# Designing a nanobody against adenylyl-sulfate kinase

The target is adenylyl-sulfate kinase from an Anaerolineales bacterium.

Target sequence: MSEQFTLWLTGRSGSGKSTIASLLCTELADRGLSVRCLDENGWPEPKFDAQATIHICAYVSPTEASREMWRDATGKFVLVYLEAPERELRRRDVRGWYKQAASGDTAAQIALDQAYEPPARPDIHLRTDLQTPLESAGRILGAIEDSGLIPLVEL

Starting nanobody, numbered sequentially rather than by an antibody scheme: QVQLQESGGGLVQAGGSLRLSCTASGRTSSIIILGWFRQAPGKDREFVAAIYPYISGTDNAGSVKGRFTISRDNAKNTVYLQMNSLKPEDTAVYYCAAKDEKSRSPPYEFDYWGQGTQVTVSS

Computed backbone of the complex, before any changes:
């Protein structure tokens, strides 16, 4: 009954992409759905599986052009923008890039200077600084249930 | 448009257990979070535990971790708070609360509230 589609999580480093993707993957797999989970940390470039019903992709994907390229490469595409203010991203500093840049690391300085272009028209827009990871994942699941992309489940 | 009714409060000895219930009615399909809060006399209301209709998993406040368990019975439209190893500092009015899916409120600012049920833990 599930339609094939891609959930594409975009946002700056530290916005919660990996954490939220992991929660979604676990939940959808526990429901018995065919899900393939792709995270930039393990798969620098996504490799789509035609046998999977759902792809969950967690990639910074900093430009509209990069996100449109992936939309054109897949069927049904649901863009999820995970927003957090720069202050919160610096506090999290998950990969240590802000700390490394402050110590003079040139590669870290270049990475932080890379412009992130917020999506103009995301299908789902979340404030991960205002939500727990479970709330964020629950809002995504509720939205795709309500749109008929996955079966309705009362937990 | 959502109504919440707590029950199960009372007096219990330290080390004992108690189970609170919260029955939801009205347009419950719009709820994205259900939770328990508590307020001791003279203190601010604090978060206790949350459960999520759309995803498995729960959140617990650090002060009750390992002692309190939140759960749901979908058939009865009821949320429970199982409280074990109760301490005198757990004495408070306990509130059931819910957050609407359309809400953009900060964390732990919920839209619907029950009237509360008193829990008193004696030594």
């Amino acid at each position: 009954m599930s339609e094939q589609f891609t959930l594409w999580l975009t946002g700056r480093s530290g916005s919660g992409k990996s954490t939220i993707a992991s929660l979604l993957c676990t939940e959808l797999a526990d429901r018995g759905l065919s899900v393939r989970c792709l995270d930039e940390n393990g798969w620098p470039e996504p490799k789509f599986d035609a046998q999977a019903t759902i792809h969950i992709c967690a990639y910074v994907s900093p430009t509209e052009a990069s996100r449109e390229m992936w939309r054109d490469a897949t069927g049904k595409f649901v863009l999820v923008y995970l927003e957090a203010p720069e202050r919160e991203l610096r506090r999290r500093d998950v990969r240590g890039w802000y700390k490394q840049a402050a110590s003079g690391d040139t590669a870290a300085q270049i990475a932080l200077d890379q412009a992130y272009e917020p999506p103009a028209r995301p299908d789902i827009h979340l404030r991960t600084d205002l939500q727990t990871p479970l709330e964020s994942a629950g809002r995504i699941l509720g939205a795709i249930e309500d749109s008929g992309l996955i079966p309705l489940v009362e937990l | 448009q959502v109504q919440l009714q707590e029950s199960g409060g009372g007096l219990v000895q330290a080390g004992g257990s108690l189970r609170l219930s919260c029955t939801a009615s009205g347009r419950t399909s719009s709820i994205i979070i259900l939770g328990w809060f508590r307020q001791a006399p003279g203190k601010d209301r604090e978060f206790v535990a949350a459960i999520y209709p759309y995803i498995s998993g729960t959140d617990n406040a650090g002060s009750v971790k390992g002692r309190f368990t939140i759960s749901r019975d979908n058939a009865k439209n009821t949320v429970y708070l199982q409280m074990n190893s109760l301490k005198p500092e757990d004495t408070a009015v306990y509130y059931c609360a819910a957050k609407d899916e359309k809400s953009r409120s900060p964390p732990y600012e919920f839209d619907y509230w029950g009237q509360g049920t008193q829990v008193t833990v004696s030594s």

All structures here are predicted, and all binding outcomes are computed from them rather than measured.

## The helical face: Glu135, Arg139 and Glu27

Round 1 makes the edit Lys99Asp in the binder's CDR3 loop. Lys99 forms a salt bridge with target Glu135 but lies near the like-charged Arg139. In terms of predicted binding, the edit is a step backward from the starting design, which remains the incumbent. Asp99 pairs with Arg139 instead, and the binder's CDR2 loop gains contact with target Thr132 while losing contacts at Glu27, Ala137 and Gly138. Changing salt-bridge partners may disturb the fit beyond the edited site.

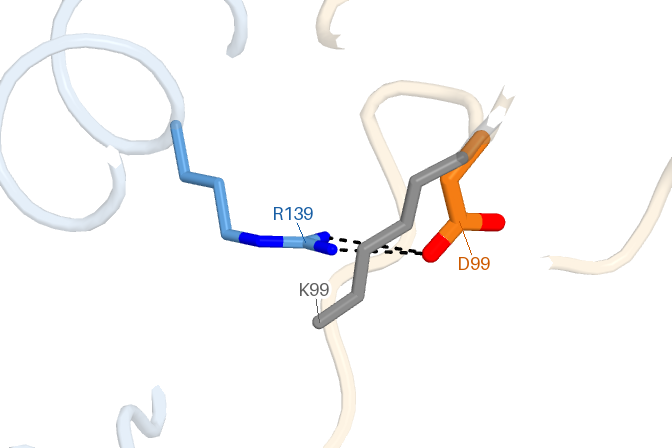
Lys99Asp beside target Arg139, with the old binder laid onto the new pose, the old side chain gray, the new one orange and the target blue. The close-ups each come from a single predicted structure, whose polar contacts are dashed; the text counts only contacts that most of the models share.

Round 2 tries Ser56Thr in CDR2, where serine hydrogen-bonds to target Glu27 through both backbone and side chain. Introduced into the binder, the edit gives an improved predicted affinity and is carried forward. Threonine makes the same bonds, so the contacts do not explain the gain.

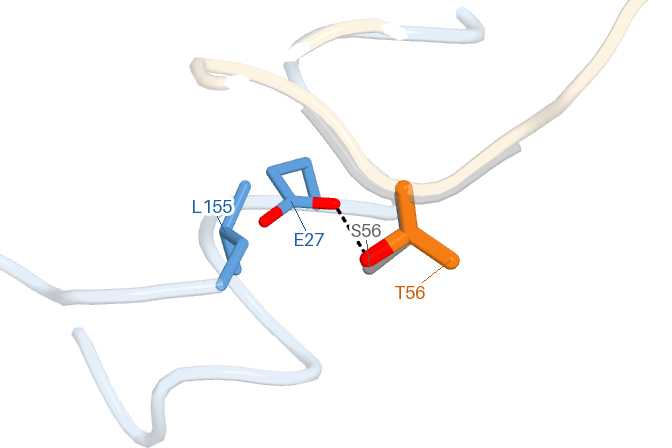
Ser56Thr with target Glu27 and Leu155.

## CDR3 and the target loop around Leu130

Round 3 tests Arg104Gly, removing a side chain that only grazes target His125, Arg127 and Leu130. With this edit, the modelled complex stays about as strong as before, and the incumbent is kept. Gly104 just reaches Leu130, while binder Pro107 gains contact with target Gln131. The arginine apparently contributes little.

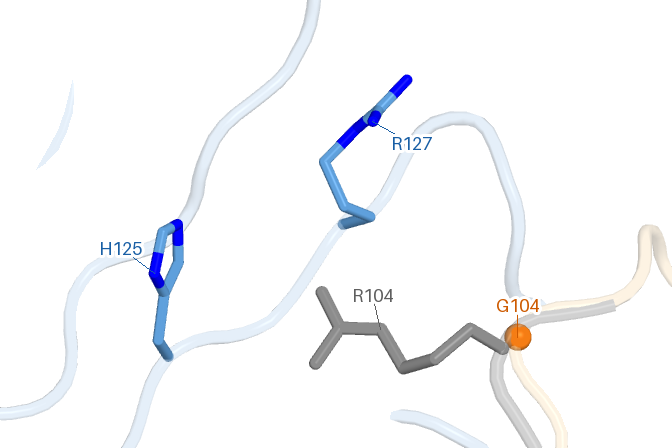
Arg104Gly with target His125 and Arg127.

Round 4 applies Pro107Ala to a residue that rests against target Leu130. The variant is predicted to be a better binder than the incumbent and replaces it. Ala107 forms a backbone-to-backbone hydrogen bond with Leu130, and binder Pro106 now lies against that leucine. The likely reason is that alanine has a backbone NH to donate, which proline lacks.

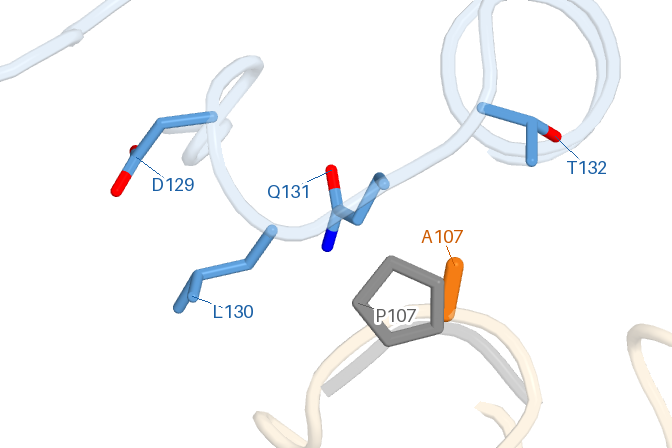
Pro107Ala with target Asp129, Leu130, Gln131 and Thr132.

## The hydrophobic patch and neighboring Thr132

Round 5 combines Tyr54Arg, Ile55Val and Ser105Phe. In CDR2, Tyr54 covers target Gly138 and Gly142 and bonds to Arg31 through its backbone. Ile55 sits in a largely hydrophobic patch of target Leu23, Glu27, Leu134, Ala137, Gly138 and Leu141, while Ser105 in CDR3 skims target Leu130.

Together the edits are expected to lower affinity, and they are dropped. Arg54 gains salt bridges to target Glu145 and Asp146 but leaves Gly138, Val55 no longer reaches Leu23 or Ala137, and Phe105 stays peripheral. Poorer filling of the patch may outweigh the new charge pairing, though no edit is isolated.

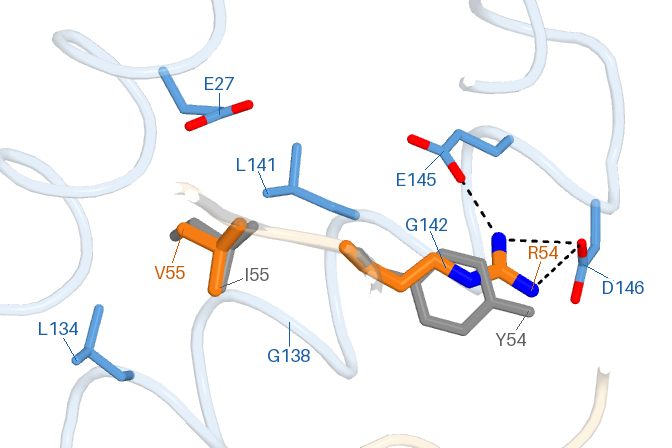
Tyr54Arg and Ile55Val with target Leu134, Leu141, Glu145 and Asp146.

Round 6 brings together Tyr52Asn, Tyr54Phe and Thr58Val, all in CDR2. Tyr52 hydrogen-bonds to target Thr132 and leans on Leu134 and Glu135. Tyr54 covers the target glycines, and Thr58 brushes Leu134. For predicted binding, the set is a large step backward from the incumbent.

The binder shifts its pose. Asn52 bonds to the Leu134 backbone but lacks the Thr132 and Glu135 contacts, Phe54 moves against target Leu155, and Val58 finds no lasting partner. Losing the ring at 52 plausibly unseats the loop, although the other edits may contribute.

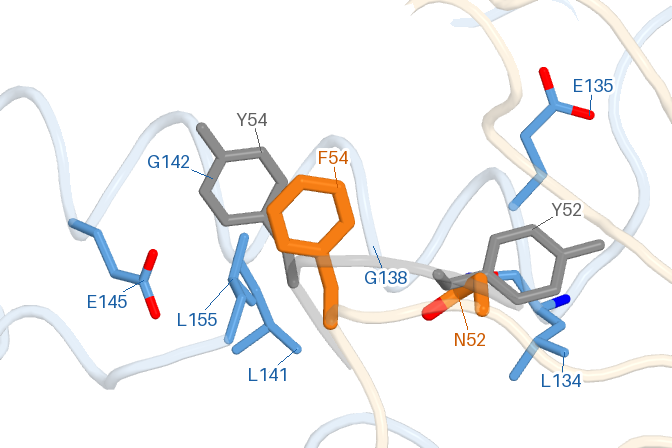
Tyr54Phe and Tyr52Asn with target Leu134, Glu135, Gly138 and Leu155.

Round 7 tests Tyr52Trp, Ser103Thr and Pro106His. Tyr52 bonds to target Thr132, the Ser103 backbone bonds to target Arg139, and Pro106 contacts target Leu130. Introduced together, the edits severely compromise predicted affinity. The variant cannot be placed reliably on the target, so its contacts are unknown. Tryptophan may be too bulky for the tyrosine's site, but its effect cannot be separated from the others.

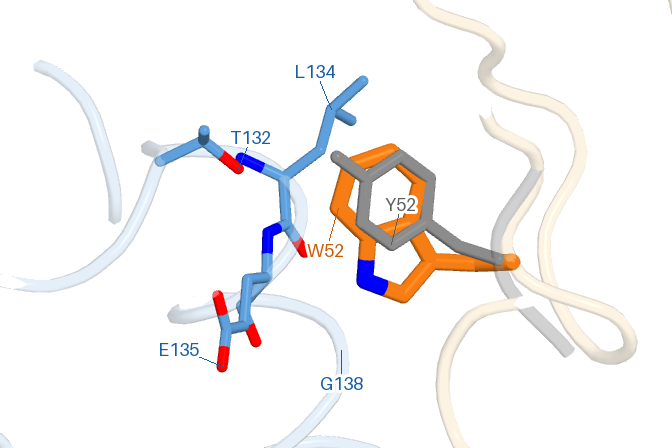
Tyr52Trp laid onto the earlier design's pose, with target Thr132, Leu134, Glu135 and Gly138.

Round 8 makes the edit Tyr108Phe in CDR3, where the ring lies against target Thr132. The complex is predicted to hold as before, and the incumbent stays. Phenylalanine keeps the contact, suggesting that this hydroxyl is dispensable.

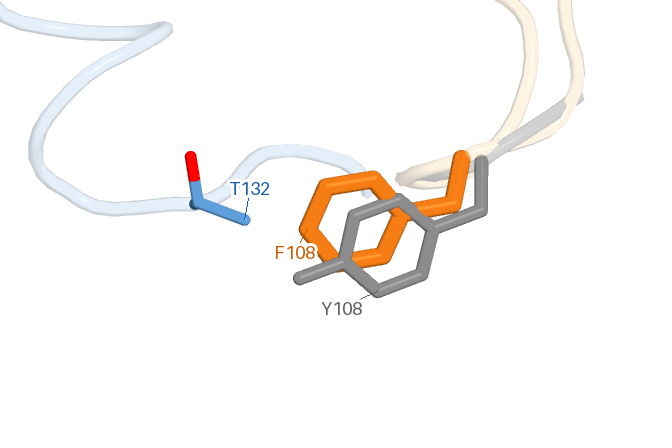
Tyr108Phe with target Thr132.

Round 9 combines Tyr52Trp, Tyr54Leu and Thr56Asp. The old residues engage target Thr132, the glycine pair and Glu27, respectively. The variant is predicted to be a far poorer binder than the incumbent, and no dependable pose emerges. Trp52, shared with round 7, is again a suspect, but aspartate at 56 could also repel Glu27.

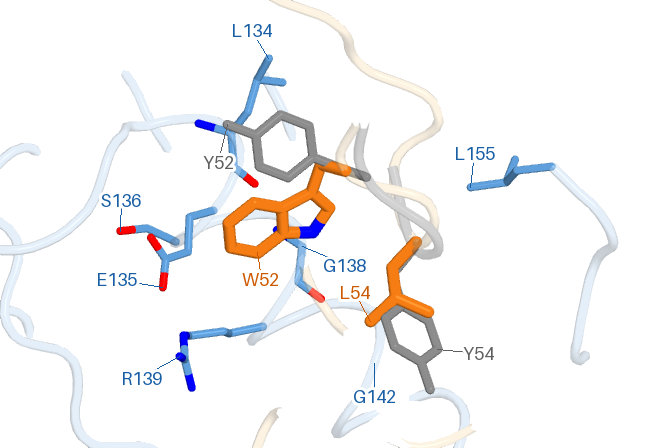
Tyr52Trp and Tyr54Leu laid onto the earlier design's pose, with target Leu134, Glu135, Gly138 and Gly142.

## Along the helix from Leu134 to Asp146

Round 10 tries Ile33Val, Pro53Ser and Glu101Ile, one in each CDR. Ile33 contacts target Glu135, and Pro53 scarcely reaches target Leu155. Glu101 bonds to target Arg139 through its backbone and sits near the like-charged Asp146. The edits are expected to leave affinity intact and are not adopted. Val33, Ser53 and Ile101 preserve the contacts, and removing the charge near Asp146 brings no evident benefit in this combination.

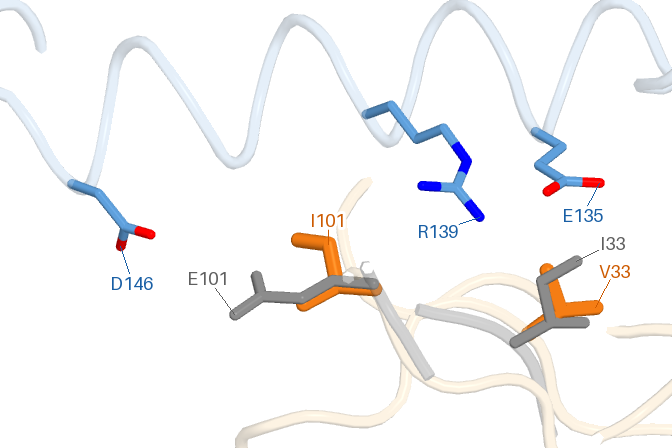
Glu101Ile and Ile33Val with target Glu135, Arg139 and Asp146.

Round 11 applies Ile55Lys to the residue occupying the hydrophobic patch. In terms of computed binding, this is a large step backward from the incumbent. Lys55 leaves the patch, making a salt bridge with target Asp30 and a backbone bond to Glu27, while binder Tyr54 loses its hold on target Arg31 and Gly142. Burying a charge among leucines is costly, and the salt bridge apparently cannot repay the lost packing.

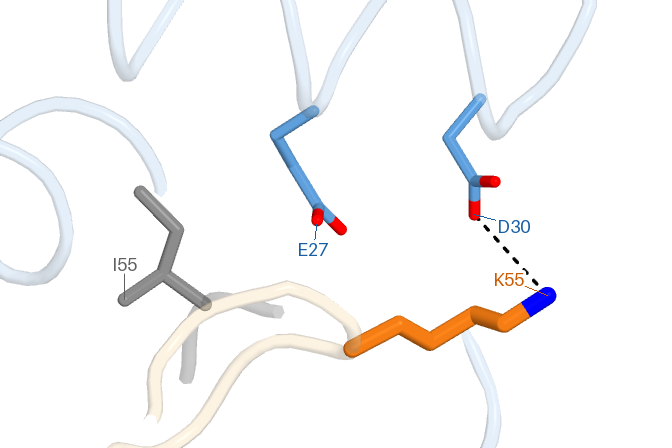
Ile55Lys with target Glu27 and Asp30, the old binder laid onto the new pose.

Round 12 tests Pro53Ser alone, at a position in marginal contact with target Leu155. The edit gives a predicted affinity that is conserved, and the incumbent stands. Serine's contact is just as faint, and the loop does not seem to need proline's rigidity.

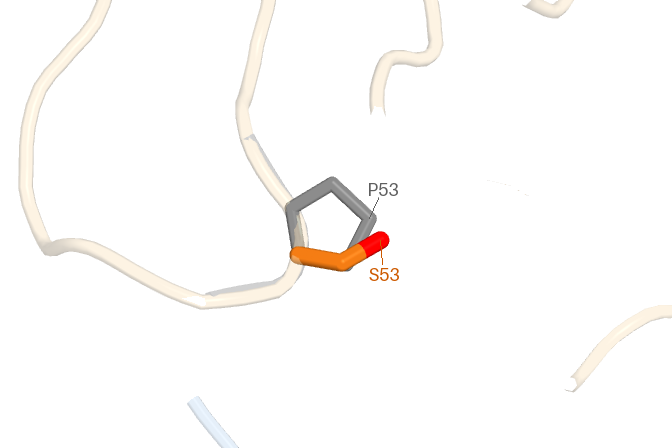
Pro53Ser, with no target residue near enough to be drawn.

Round 13 makes the edit Ser103Ala, at a residue whose backbone bonds to target Arg139. The modelled complex stays as strong as before, so serine is retained. Alanine makes the same bond, which probably explains why the hydroxyl is not missed.

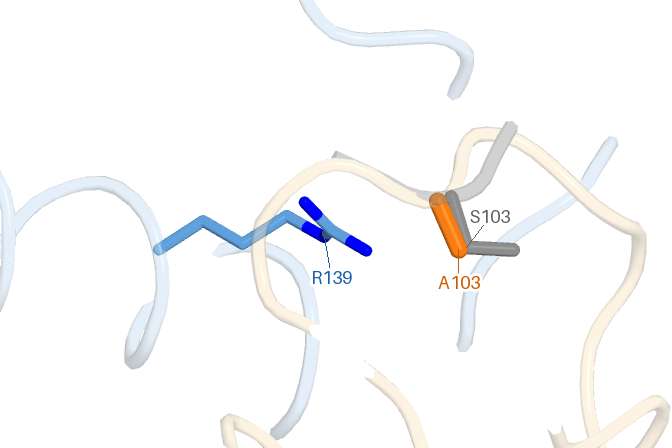
Ser103Ala with target Arg139.

## CDR2 and the acidic residues around the patch

Round 14 combines Pro53Leu, Tyr54Gly and Ser103Asp. Pro53 grazes target Leu155, Tyr54 engages target Arg31 and the glycines, and Ser103 bonds to target Arg139. The variant is predicted to be on par with the incumbent, which is kept.

Leu53 stays marginal, the backbone bonds at 54 and 103 survive, and binder Arg104 gains a backbone bond to target Gln131. Contact with the glycines disappears. Either the ring at 54 matters little or the other changes compensate.

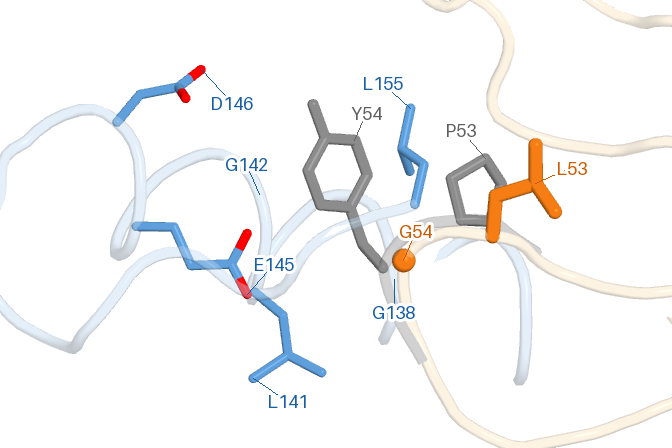
Tyr54Gly and Pro53Leu with target Gly138, Gly142, Glu145 and Leu155.

Round 15 tests Ile33Lys, Tyr54Asn and Ile55Met, replacing residues that contact target Glu135, the glycines and the hydrophobic patch, respectively. The edits are expected to lower affinity and are set aside.

Lys33 forms a salt bridge with Glu135, Asn54 bonds to the target Gly138 backbone but loses Gly142, and Met55 reaches the whole patch. At target Thr132, binder Asp59 takes over from Tyr108. These contacts do not clearly explain the decline, though flexible methionine may cost more to immobilize than isoleucine.

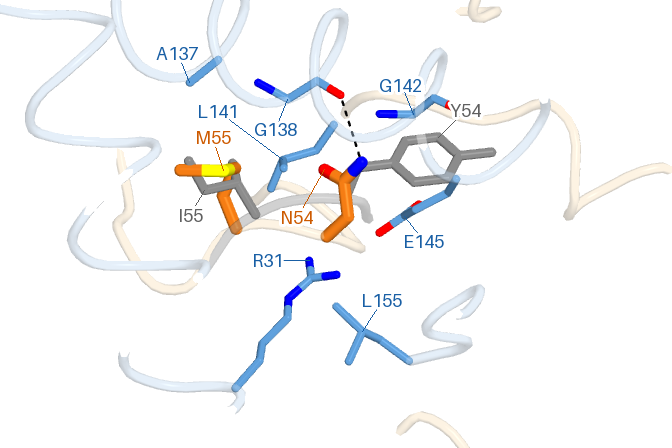
Ile55Met and Tyr54Asn with target Arg31, Ala137, Gly138 and Leu141.

Round 16 applies Thr56His to the residue hydrogen-bonded to target Glu27. For predicted binding, it is neither a gain nor a loss, and threonine stays. Histidine keeps the bonds and settles against target Glu27 and Leu155, while binder Ile55 loses target Ala137. The changes may offset each other.

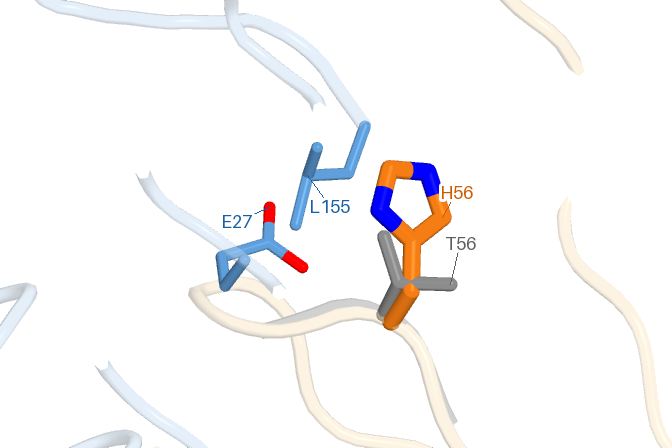
Thr56His with target Glu27 and Leu155.

Round 17 joins Ile32Leu, Pro53Ser and Tyr54Arg. Ile32 in CDR1 rests on target Arg139, Pro53 skims target Leu155, and Tyr54 covers the glycines. Owing to these edits, the predicted complex strengthens, and all three enter the incumbent.

Leu32 and Ser53 keep their predecessors' contacts. Arg54 retains the Arg31 bond and the glycine contacts, adding a bond to the target Gly142 backbone and salt bridges to Glu145 and Asp146. Binder Arg72, Asn74 and Ala107 gain contacts with target Leu155, Glu154 and Gln131, respectively. Arginine's reach to the acidic pair is a plausible cause, but it is not isolated, and round 5 shows that it does not guarantee a gain.

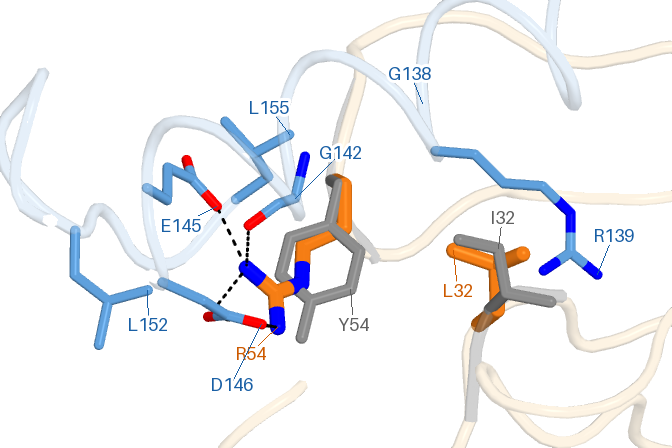
Tyr54Arg and Ile32Leu with target Arg139, Gly142, Glu145 and Asp146.

Round 18 tries Arg54His, Ile55Val and Gly57Glu. Arg54 pairs with target Glu145 and Asp146, Ile55 fills the patch, and Gly57 brushes target Leu134. The variant is predicted to be a far poorer binder than the incumbent. His54 hydrogen-bonds to Glu145 but forms no salt bridges, Val55 retains only target Ala137, and Glu57 lies against Leu134. Weaker charge pairing and an underfilled patch probably act together.

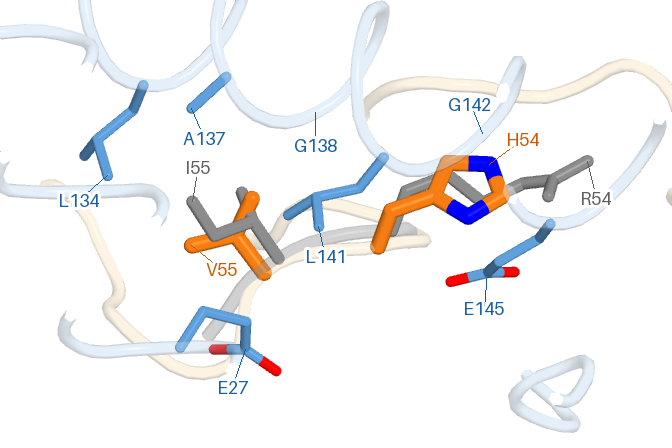
Arg54His and Ile55Val with target Leu134, Ala137, Leu141 and Glu145.

## The whole interface

The best design is that of round 17. It carries Ile32Leu, Pro53Ser, Tyr54Arg, Ser56Thr and Pro107Ala, and is predicted to bind far better than the starting nanobody.

Final sequence: QVQLQESGGGLVQAGGSLRLSCTASGRTSSILILGWFRQAPGKDREFVAAIYSRITGTDNAGSVKGRFTISRDNAKNTVYLQMNSLKPEDTAVYYCAAKDEKSRSPAYEFDYWGQGTQVTVSS

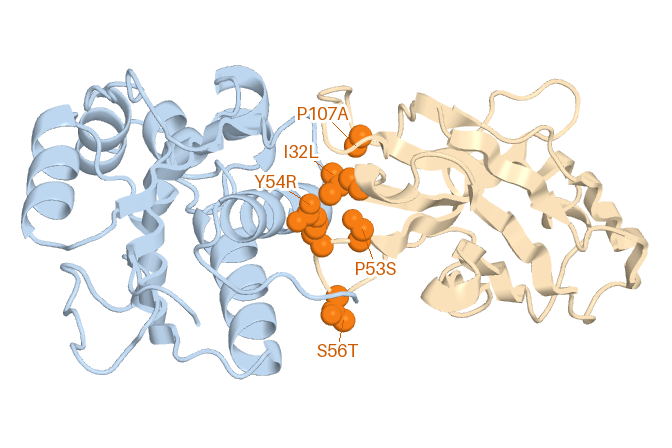
The final complex, with the target pale blue, the binder pale orange and side chains that differ from the start as orange spheres.

The predictions favor a binder anchored by CDR2. Isoleucine at 55 fills the target's hydrophobic patch, and tyrosine at 52 spans target Thr132, Leu134 and Glu135. Every variant replacing either fares worse, although only Ile55Lys is tested alone. Threonine or histidine at 56 suits target Glu27. Arginine at 54, alongside Ile55, appears to suit target Glu145 and Asp146.

In CDR3, the predictions favor lysine at 99 facing target Glu135, and alanine at 107 offering a backbone NH to target Leu130. Binder positions 101 and 103 hold target Arg139 through their backbones and tolerate some side-chain changes, as do 53, 104 and 108.

The predictions argue against lysine at 55 and aspartate at 99 and, less directly, against shortening the side chain at 55 or replacing Tyr52. They do not reward a new salt bridge that comes at the expense of hydrophobic packing.